Antibody side chains at a helical surface of Mediator subunit 7

The chemical problem at this site on Mediator of RNA polymerase II transcription subunit 7 was one of mixed character. Its helices presented aromatic and aliphatic side chains, which favor burial, beside lysines and glutamates, whose burial is costly without a polar partner. The binder was an antibody Fv, numbered here sequentially along each chain. All structures and binding effects described were computed, not measured.

Target sequence: MMDERIDTREGKIKHLKELLEIIFFNLGRIVMDLTQPIKEIEKIRLFEAIDFQISLAQNLLERISNYPAVLHSEKEKGELKELKKKIEAAKEVAKEIEKDEIEEL

Starting design: VH: EVQLVESGGGLVQPGGSLRLSCAASGFTFNNGDMHWVRQAPGKGLEWVGAIDPSDGDTNYADSVKGRFTISADTSKNTAYLQMNSLRAEDTAVYYCAREYDIKNIYVIAYWGQGTLVTVSS VL: DIQMTQSPSSLSASVGDRVTITCRASQVVFIYLAWYQQKPGKAPKLLIYAAARLQSGVPSRFSGSGSGTDFTLTISSLQPEDFATYYCQQYFSTPWTFGQGTKVEIK

Computed backbone of the complex, before any changes:
Amino acid sequence: MMDERIDTREGKIKHLKELLEIIFFNLGRIVMDLTQPIKEIEKIRLFEAIDFQISLAQNLLERISNYPAVLHSEKEKGELKELKKKIEAAKEVAKEIEKDEIEEL
Amino acid sequence: EVQLVESGGGLVQPGGSLRLSCAASGFTFNNGDMHWVRQAPGKGLEWVGAIDPSDGDTNYADSVKGRFTISADTSKNTAYLQMNSLRAEDTAVYYCAREYDIKNIYVIAYWGQGTLVTVSS
Amino acid sequence: DIQMTQSPSSLSASVGDRVTITCRASQVVFIYLAWYQQKPGKAPKLLIYAAARLQSGVPSRFSGSGSGTDFTLTISSLQPEDFATYYCQQYFSTPWTFGQGTKVEIK
């Protein structure tokens, strides 16, 4: 077993990245569920879930970006830059879906 | 109107070098990545790499890392693919492609016509 | 790297048929999944982006679905101009990767 100090530092970065993957899986499912015929109360709950998932992703990204192992790696910085773009794009996707729901005629 | 025009393809010997150009017009060059994608004869599409013209940041597929270099000249709205240490398996049609913002979703939306690179003795 | 696996590799169909092509990612790609159509001697053409959004100028008989890792492209009523090779492509993380392609042929 790796010592506890190594596990908490490197294990935390890996764990935070795994949580980000789960968040993106959840966001994808929620976004696609909103394209289905569902009740308005369920749509409201799904929009709230999107907001929550995006907030979690932003928090995790900020925490990962501040680790010394990340700050000193051009590869990790590049990967985080791409993840930041993806989180912002996901926010815009959510806004577009919400706008379309309001424009029901 | 978006236009991408590749040039510089041709016949080259294994171990040789070749430089491809992609002249771009009809969009703000610095607002998205330029990509290179190749297709070997009778085969599927393979992403080669990309550059963000605004800061020069690049990414490469493992198959070309260390041999290929992507660059951009923003004053000429042109991306380049420098190919060194060419191998027979690099024989392909090389497309340049433009990442474009469609409602804040960045996806390859525009492709050039392709230029053929043949690596053969 | 995220591997994209398409199924089937080829199919034969008649005009008017409903065609479904699947694409599976080895890792989560959210909704950052595109579908391209390619005809012989031509560059690929974007059909679907963000898993299910139709690119401008693409006929409504094309549709996409899926999220996360499992995606489908559907052509509701195949037309003569739809005989081509179709590729899925993830743009969630670099290196960006394509599926192996699905050739749709006339029966």

In the starting model, light-chain Val28, Phe30, Ile31 and Ser67 met the target helix running from Glu21 to Met32. Light-chain Tyr32 and Phe92 and heavy-chain Asn104 reached a second target helix, at Ala89, Lys86 and Glu92 respectively.

(1) Swapping light-chain Phe30 to Leu brought a predicted decline in affinity from the starting design. The ring had rested against target Phe24, Leu27, Gly28 and Ala90, and the candidate could not be placed reliably. Leucine may have been too small to span that patch.

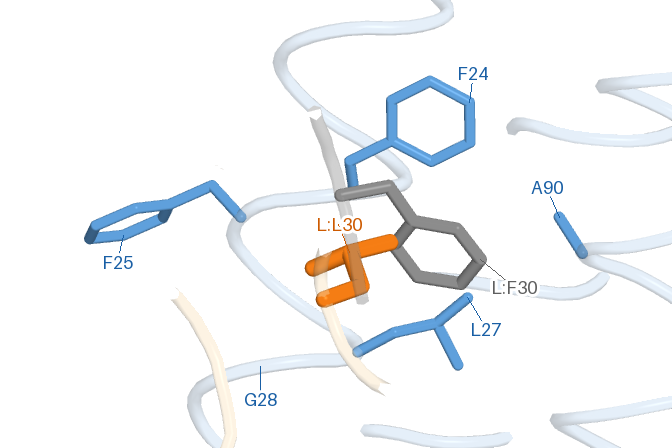
Light-chain Phe30 to Leu near target Phe24, Leu27, Gly28 and Ala90, with the old side chain gray, the new one orange and target residues blue. These views use one predicted model apiece and draw its polar contacts as dashes; the text goes by what most predictions agree on, which may be fewer bonds.

(2) When light-chain Arg53 to Gly and Phe92 to Ala were introduced together, predicted affinity fell. Arg53 had only grazed target Ile97, whereas Phe92 had lain against target Phe24 and Lys86, with a backbone hydrogen bond to the latter. No dependable binding mode emerged. Losing the ring was a plausible cause, but neither swap was isolated.

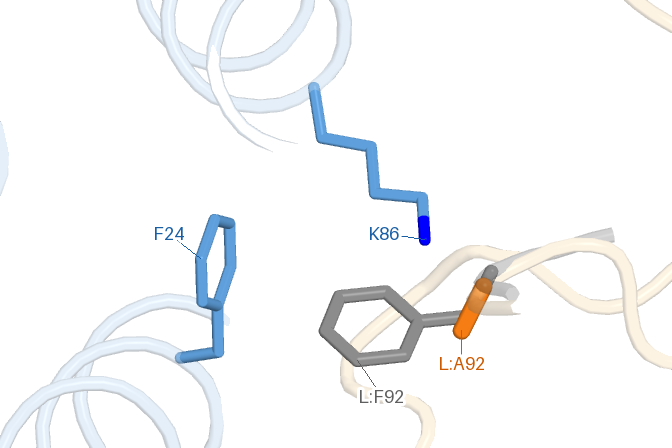
Light-chain Phe92 to Ala, overlaid on the earlier pose, with target Phe24 and Lys86.

(3) With heavy-chain Asn104 to Asp, binding was expected to be poorer. The neutral amide had touched target Glu92, so a carboxylate there may have been repelled. The candidate's position remained uncertain.

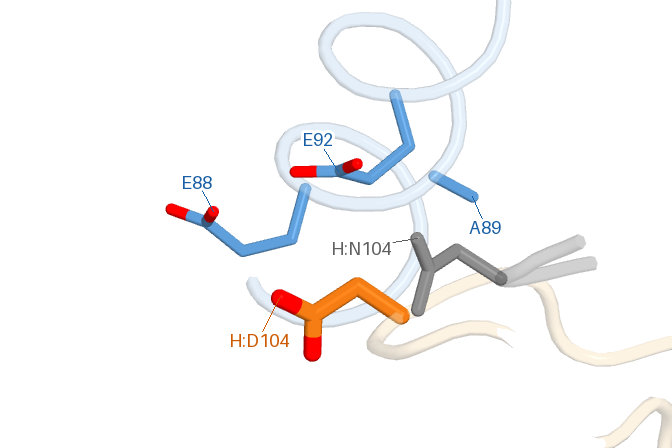
Heavy-chain Asn104 to Asp beside target Glu88, Ala89 and Glu92.

(4) Light-chain Phe30 to Tyr was predicted to leave a poorer binder than the starting design, which still stood. The candidate found no settled pose. In this arrangement, the added hydroxyl may have fitted badly among target Phe24, Leu27, Gly28 and Ala90.

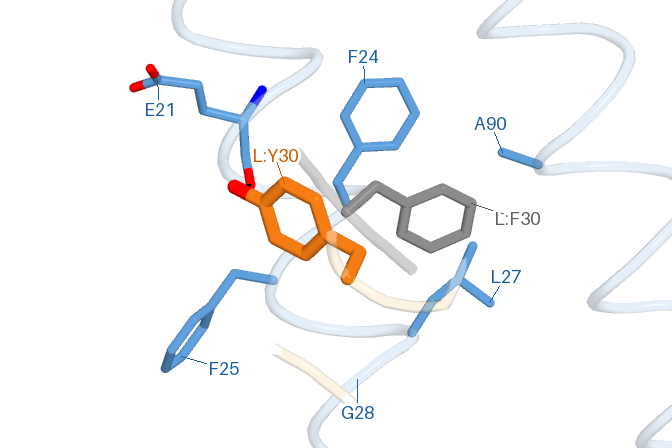
Light-chain Phe30 to Tyr among target Phe24, Leu27, Gly28 and Ala90.

(5) Heavy-chain Lys103 to Ile with light-chain Tyr32 to Phe greatly helped predicted binding, and both were carried forward. Lys103 had brushed target Glu96, and Ile103 instead brushed target Glu92. Phe32 kept the tyrosine's contact with target Ala89 and added Phe24, perhaps because a ring without a hydroxyl suited that nonpolar surface. The whole pose also shifted. Heavy-chain Asp33 and Asp57 formed salt bridges with target Lys85 and Lys81 respectively, and heavy-chain Asp52 met that same Lys81. Heavy-chain Asn104 left target Glu92, and light-chain Val28 left target Glu21 and Phe24. Neither swap could be credited alone.

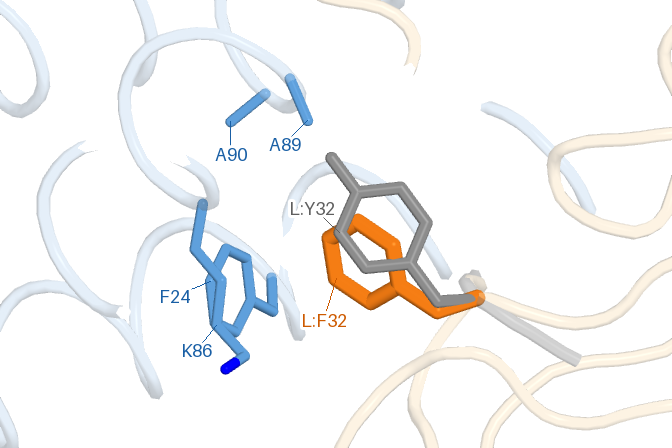
Light-chain Tyr32 to Phe with target Phe24, Lys86, Ala89 and Ala90.

(6) Light-chain Phe32 to Met with Arg53 to His produced a steep predicted decline from the best design so far. Phe32 had contacted target Phe24 and Ala89, while Arg53 by now lay along target Glu96 and Ile97 and formed salt bridges with Glu96 and Asp100. The candidate could not be positioned with confidence. Flexible methionine lacks a flat ring, and histidine is short and mostly neutral, so either could have been responsible.

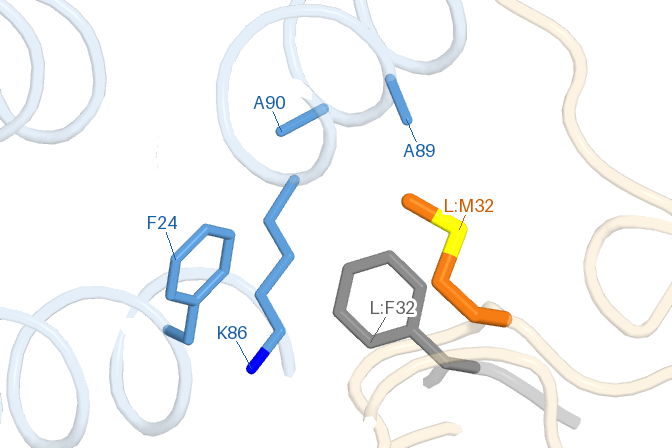
Light-chain Phe32 to Met near target Phe24, Lys86, Ala89 and Ala90.

(7) When light-chain Arg53 to Ala was made alone, predicted affinity fell sharply. Alanine held no lasting target contact, and light-chain Tyr49 also lost its hydrogen bond and packing with target Glu96. The arginine thus appeared both to pair with target Glu96 and Asp100 and to steady its neighbor.

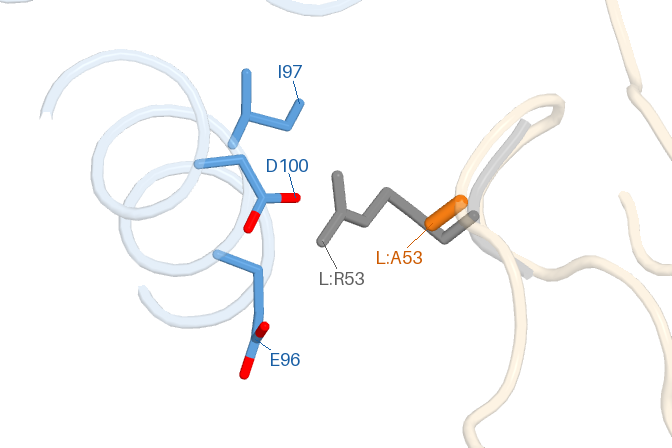
Light-chain Arg53 to Ala facing target Glu96, Ile97 and Asp100.

(8) With light-chain Phe30 to Tyr, now made in the shifted complex, binding was expected to be better, and the swap was kept. Phe30 had touched target Glu21 and Phe24, and Tyr30 retained only Phe24 in this model, so the contacts did not explain the gain. Since the position no longer faced target Leu27, Gly28 and Ala90, its surroundings may have accepted a hydroxyl more readily than in candidate 4.

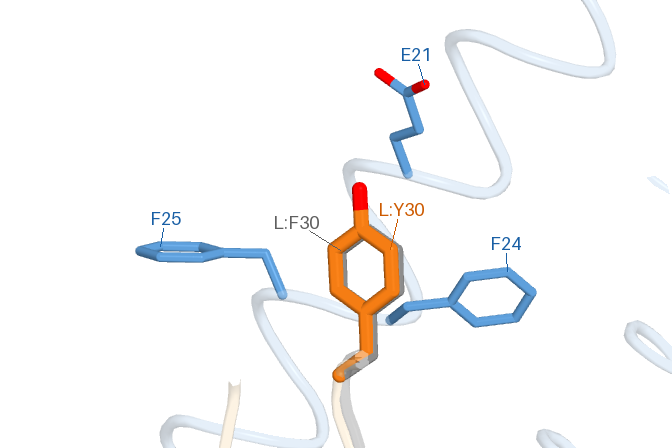
Light-chain Phe30 to Tyr beside target Glu21, Phe24 and Phe25.

(9) Light-chain Ala50 to Ile with Tyr91 to His was predicted to give a much poorer binder than the best design so far. Position 50 touched target Val93 before and after, and neither residue at 91 made a persistent contact. Yet heavy-chain Asp33 and Asp52 lost their salt bridges to target Lys85 and Lys81. Extra bulk at 50 or altered packing at 91 may have tilted the antibody.

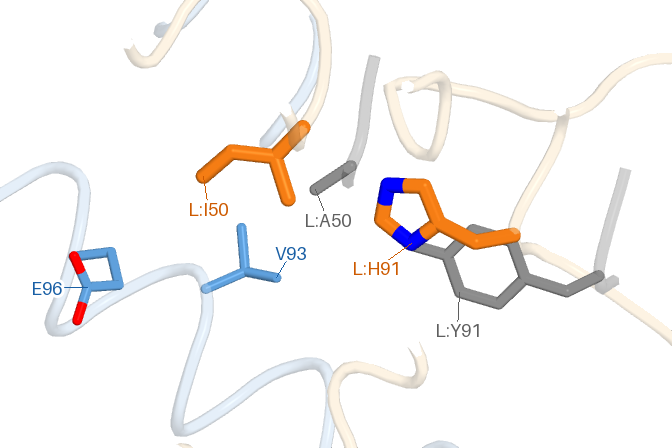
Light-chain Ala50 to Ile and Tyr91 to His, with target Val93 and Glu96.

(10) Light-chain Phe32 to Leu hurt predicted binding severely. The ring had sat against target Phe24 and Lys86, and without it no reliable pose was found. Hydrophobicity alone seemed insufficient here, in keeping with the methionine-bearing candidate.

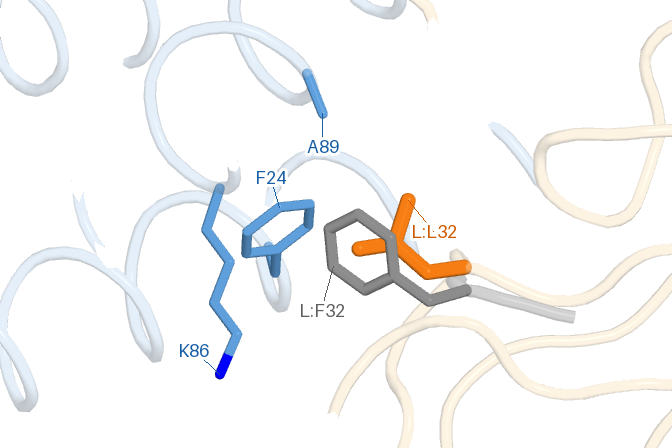
Light-chain Phe32 to Leu near target Phe24, Lys86 and Ala89.

(11) Light-chain Tyr91 to Glu with Phe92 to Leu led to a large predicted decline. Tyr91 had lacked a stable target contact, while Phe92 had engaged target Phe24 and Lys86. The binding mode became uncertain, which could have reflected a partly buried charge at 91, the missing ring at 92, or both.

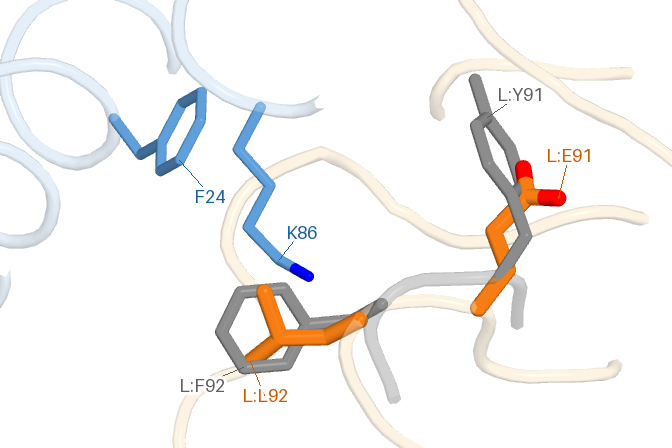
Light-chain Phe92 to Leu and Tyr91 to Glu, with target Phe24 and Lys86.

(12) When heavy-chain Tyr106 to His was introduced, predicted affinity rose, and this candidate became the best design so far. Like tyrosine, histidine lay against target Lys85 and hydrogen-bonded to target Glu88. In addition, heavy-chain Asn104 gained a backbone-to-backbone hydrogen bond with target Ala89. The smaller ring may have let the loop settle closer to the helix.

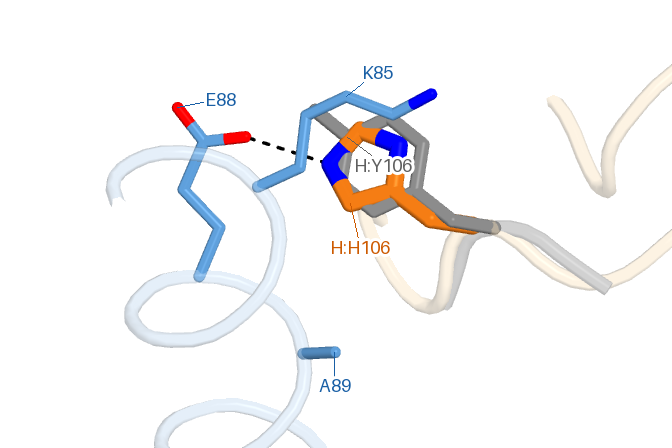
Heavy-chain Tyr106 to His beside target Lys85, Glu88 and Ala89.

(13) With light-chain Phe92 to Ile, binding was expected to be poorer. Isoleucine preserved the contacts with target Phe24 and Lys86, including the backbone hydrogen bond. However, light-chain Phe32 lost its contact with target Lys86, light-chain Tyr91 lost a backbone hydrogen bond to it, and heavy-chain Glu99 lost its salt bridge with target Lys85. The ring probably helped to position the surrounding residues.

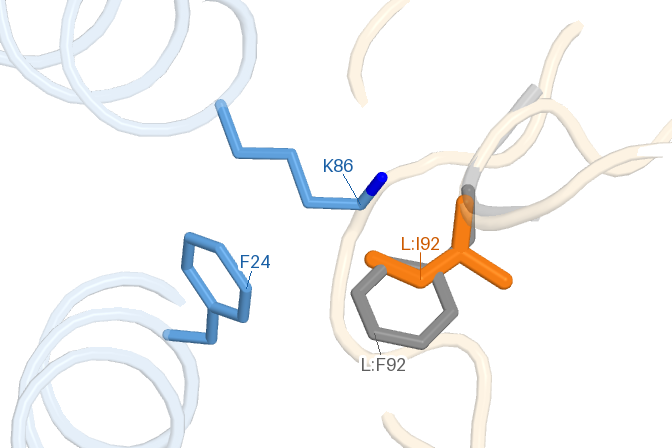
Light-chain Phe92 to Ile against target Phe24 and Lys86.

(14) Light-chain Tyr30 to Ile with Tyr49 to Phe was predicted to leave a far weaker binder, whose placement was unresolved. The first swap removed a ring that by then touched target Glu21 and Phe24. The second removed the hydroxyl from a framework residue that had hydrogen-bonded to target Glu96. Their contributions could not be separated.

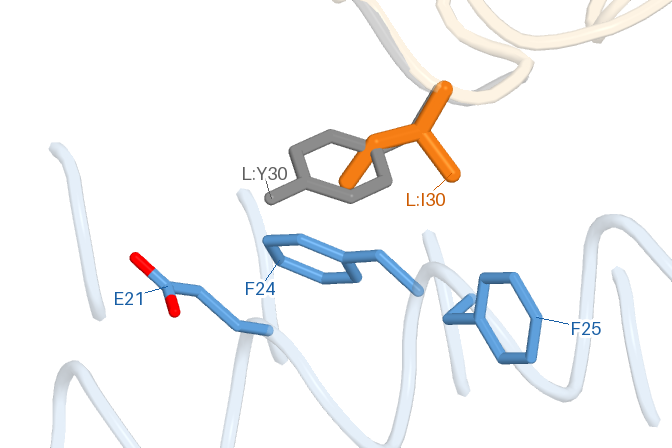
Light-chain Tyr30 to Ile, overlaid on the earlier pose, with target Glu21, Phe24 and Phe25.

(15) Light-chain Arg53 to Thr greatly hurt predicted binding. Threonine maintained none of the contacts with target Glu96, Ile97 and Asp100. The losses extended to the heavy chain, where Glu99 gave up its salt bridge to target Lys85, Ile103 its contact with target Glu92, and His106 its hydrogen bond to target Glu88. A short polar group apparently could not replace arginine's reach and charge.

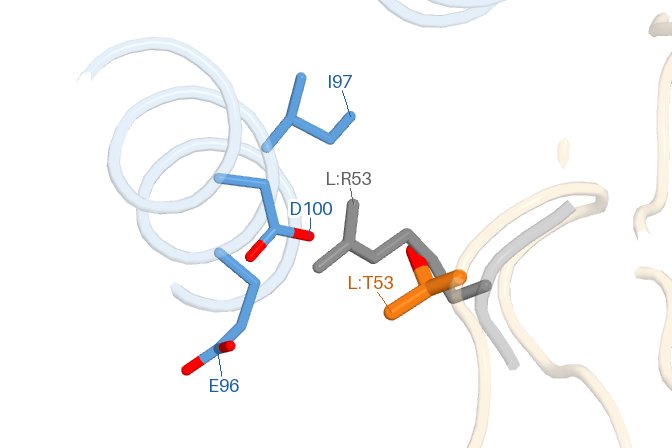
Light-chain Arg53 to Thr facing target Glu96, Ile97 and Asp100.

The best design overall was candidate 12, carrying heavy-chain Lys103 to Ile and Tyr106 to His, and light-chain Phe30 to Tyr and Tyr32 to Phe. It was predicted to bind far better than the starting design, although its modelled interface was only moderately certain.

Final design: VH: EVQLVESGGGLVQPGGSLRLSCAASGFTFNNGDMHWVRQAPGKGLEWVGAIDPSDGDTNYADSVKGRFTISADTSKNTAYLQMNSLRAEDTAVYYCAREYDIINIHVIAYWGQGTLVTVSS VL: DIQMTQSPSSLSASVGDRVTITCRASQVVYIFLAWYQQKPGKAPKLLIYAAARLQSGVPSRFSGSGSGTDFTLTISSLQPEDFATYYCQQYFSTPWTFGQGTKVEIK

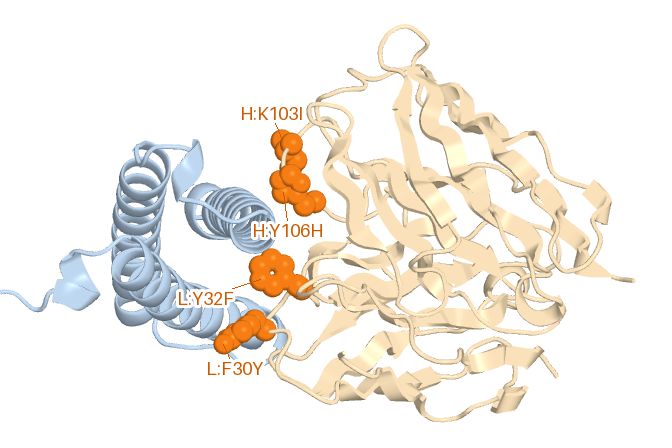
The final complex, with the target pale blue, the binder pale orange and the side chains that differ from the start as orange spheres.

The predictions favored aromatic rings around target Phe24 and Lys86: phenylalanine at light-chain 32 and 92 and, in the final pose, tyrosine at light-chain 30. Target Glu96 and Asp100 called for a long cation, light-chain Arg53, with light-chain Tyr49 offering a hydrogen bond beside it. Target Lys81 was met by heavy-chain Asp52, Asp55 and Asp57, and target Lys85 by heavy-chain Asp33 and Glu99, although these acids were never varied. A compact polar ring at heavy-chain 106 suited target Lys85 and Glu88, while heavy-chain Ile103 was supported only as half of a pair.

The same predictions argued against aliphatic replacements for the three light-chain rings, against shortening light-chain Arg53 and, at least in the starting pose, against an acid at heavy-chain 104 near target Glu92. Changes at light-chain 49, 50 and 91 were unfavorable in the combinations tried, but none was tested alone.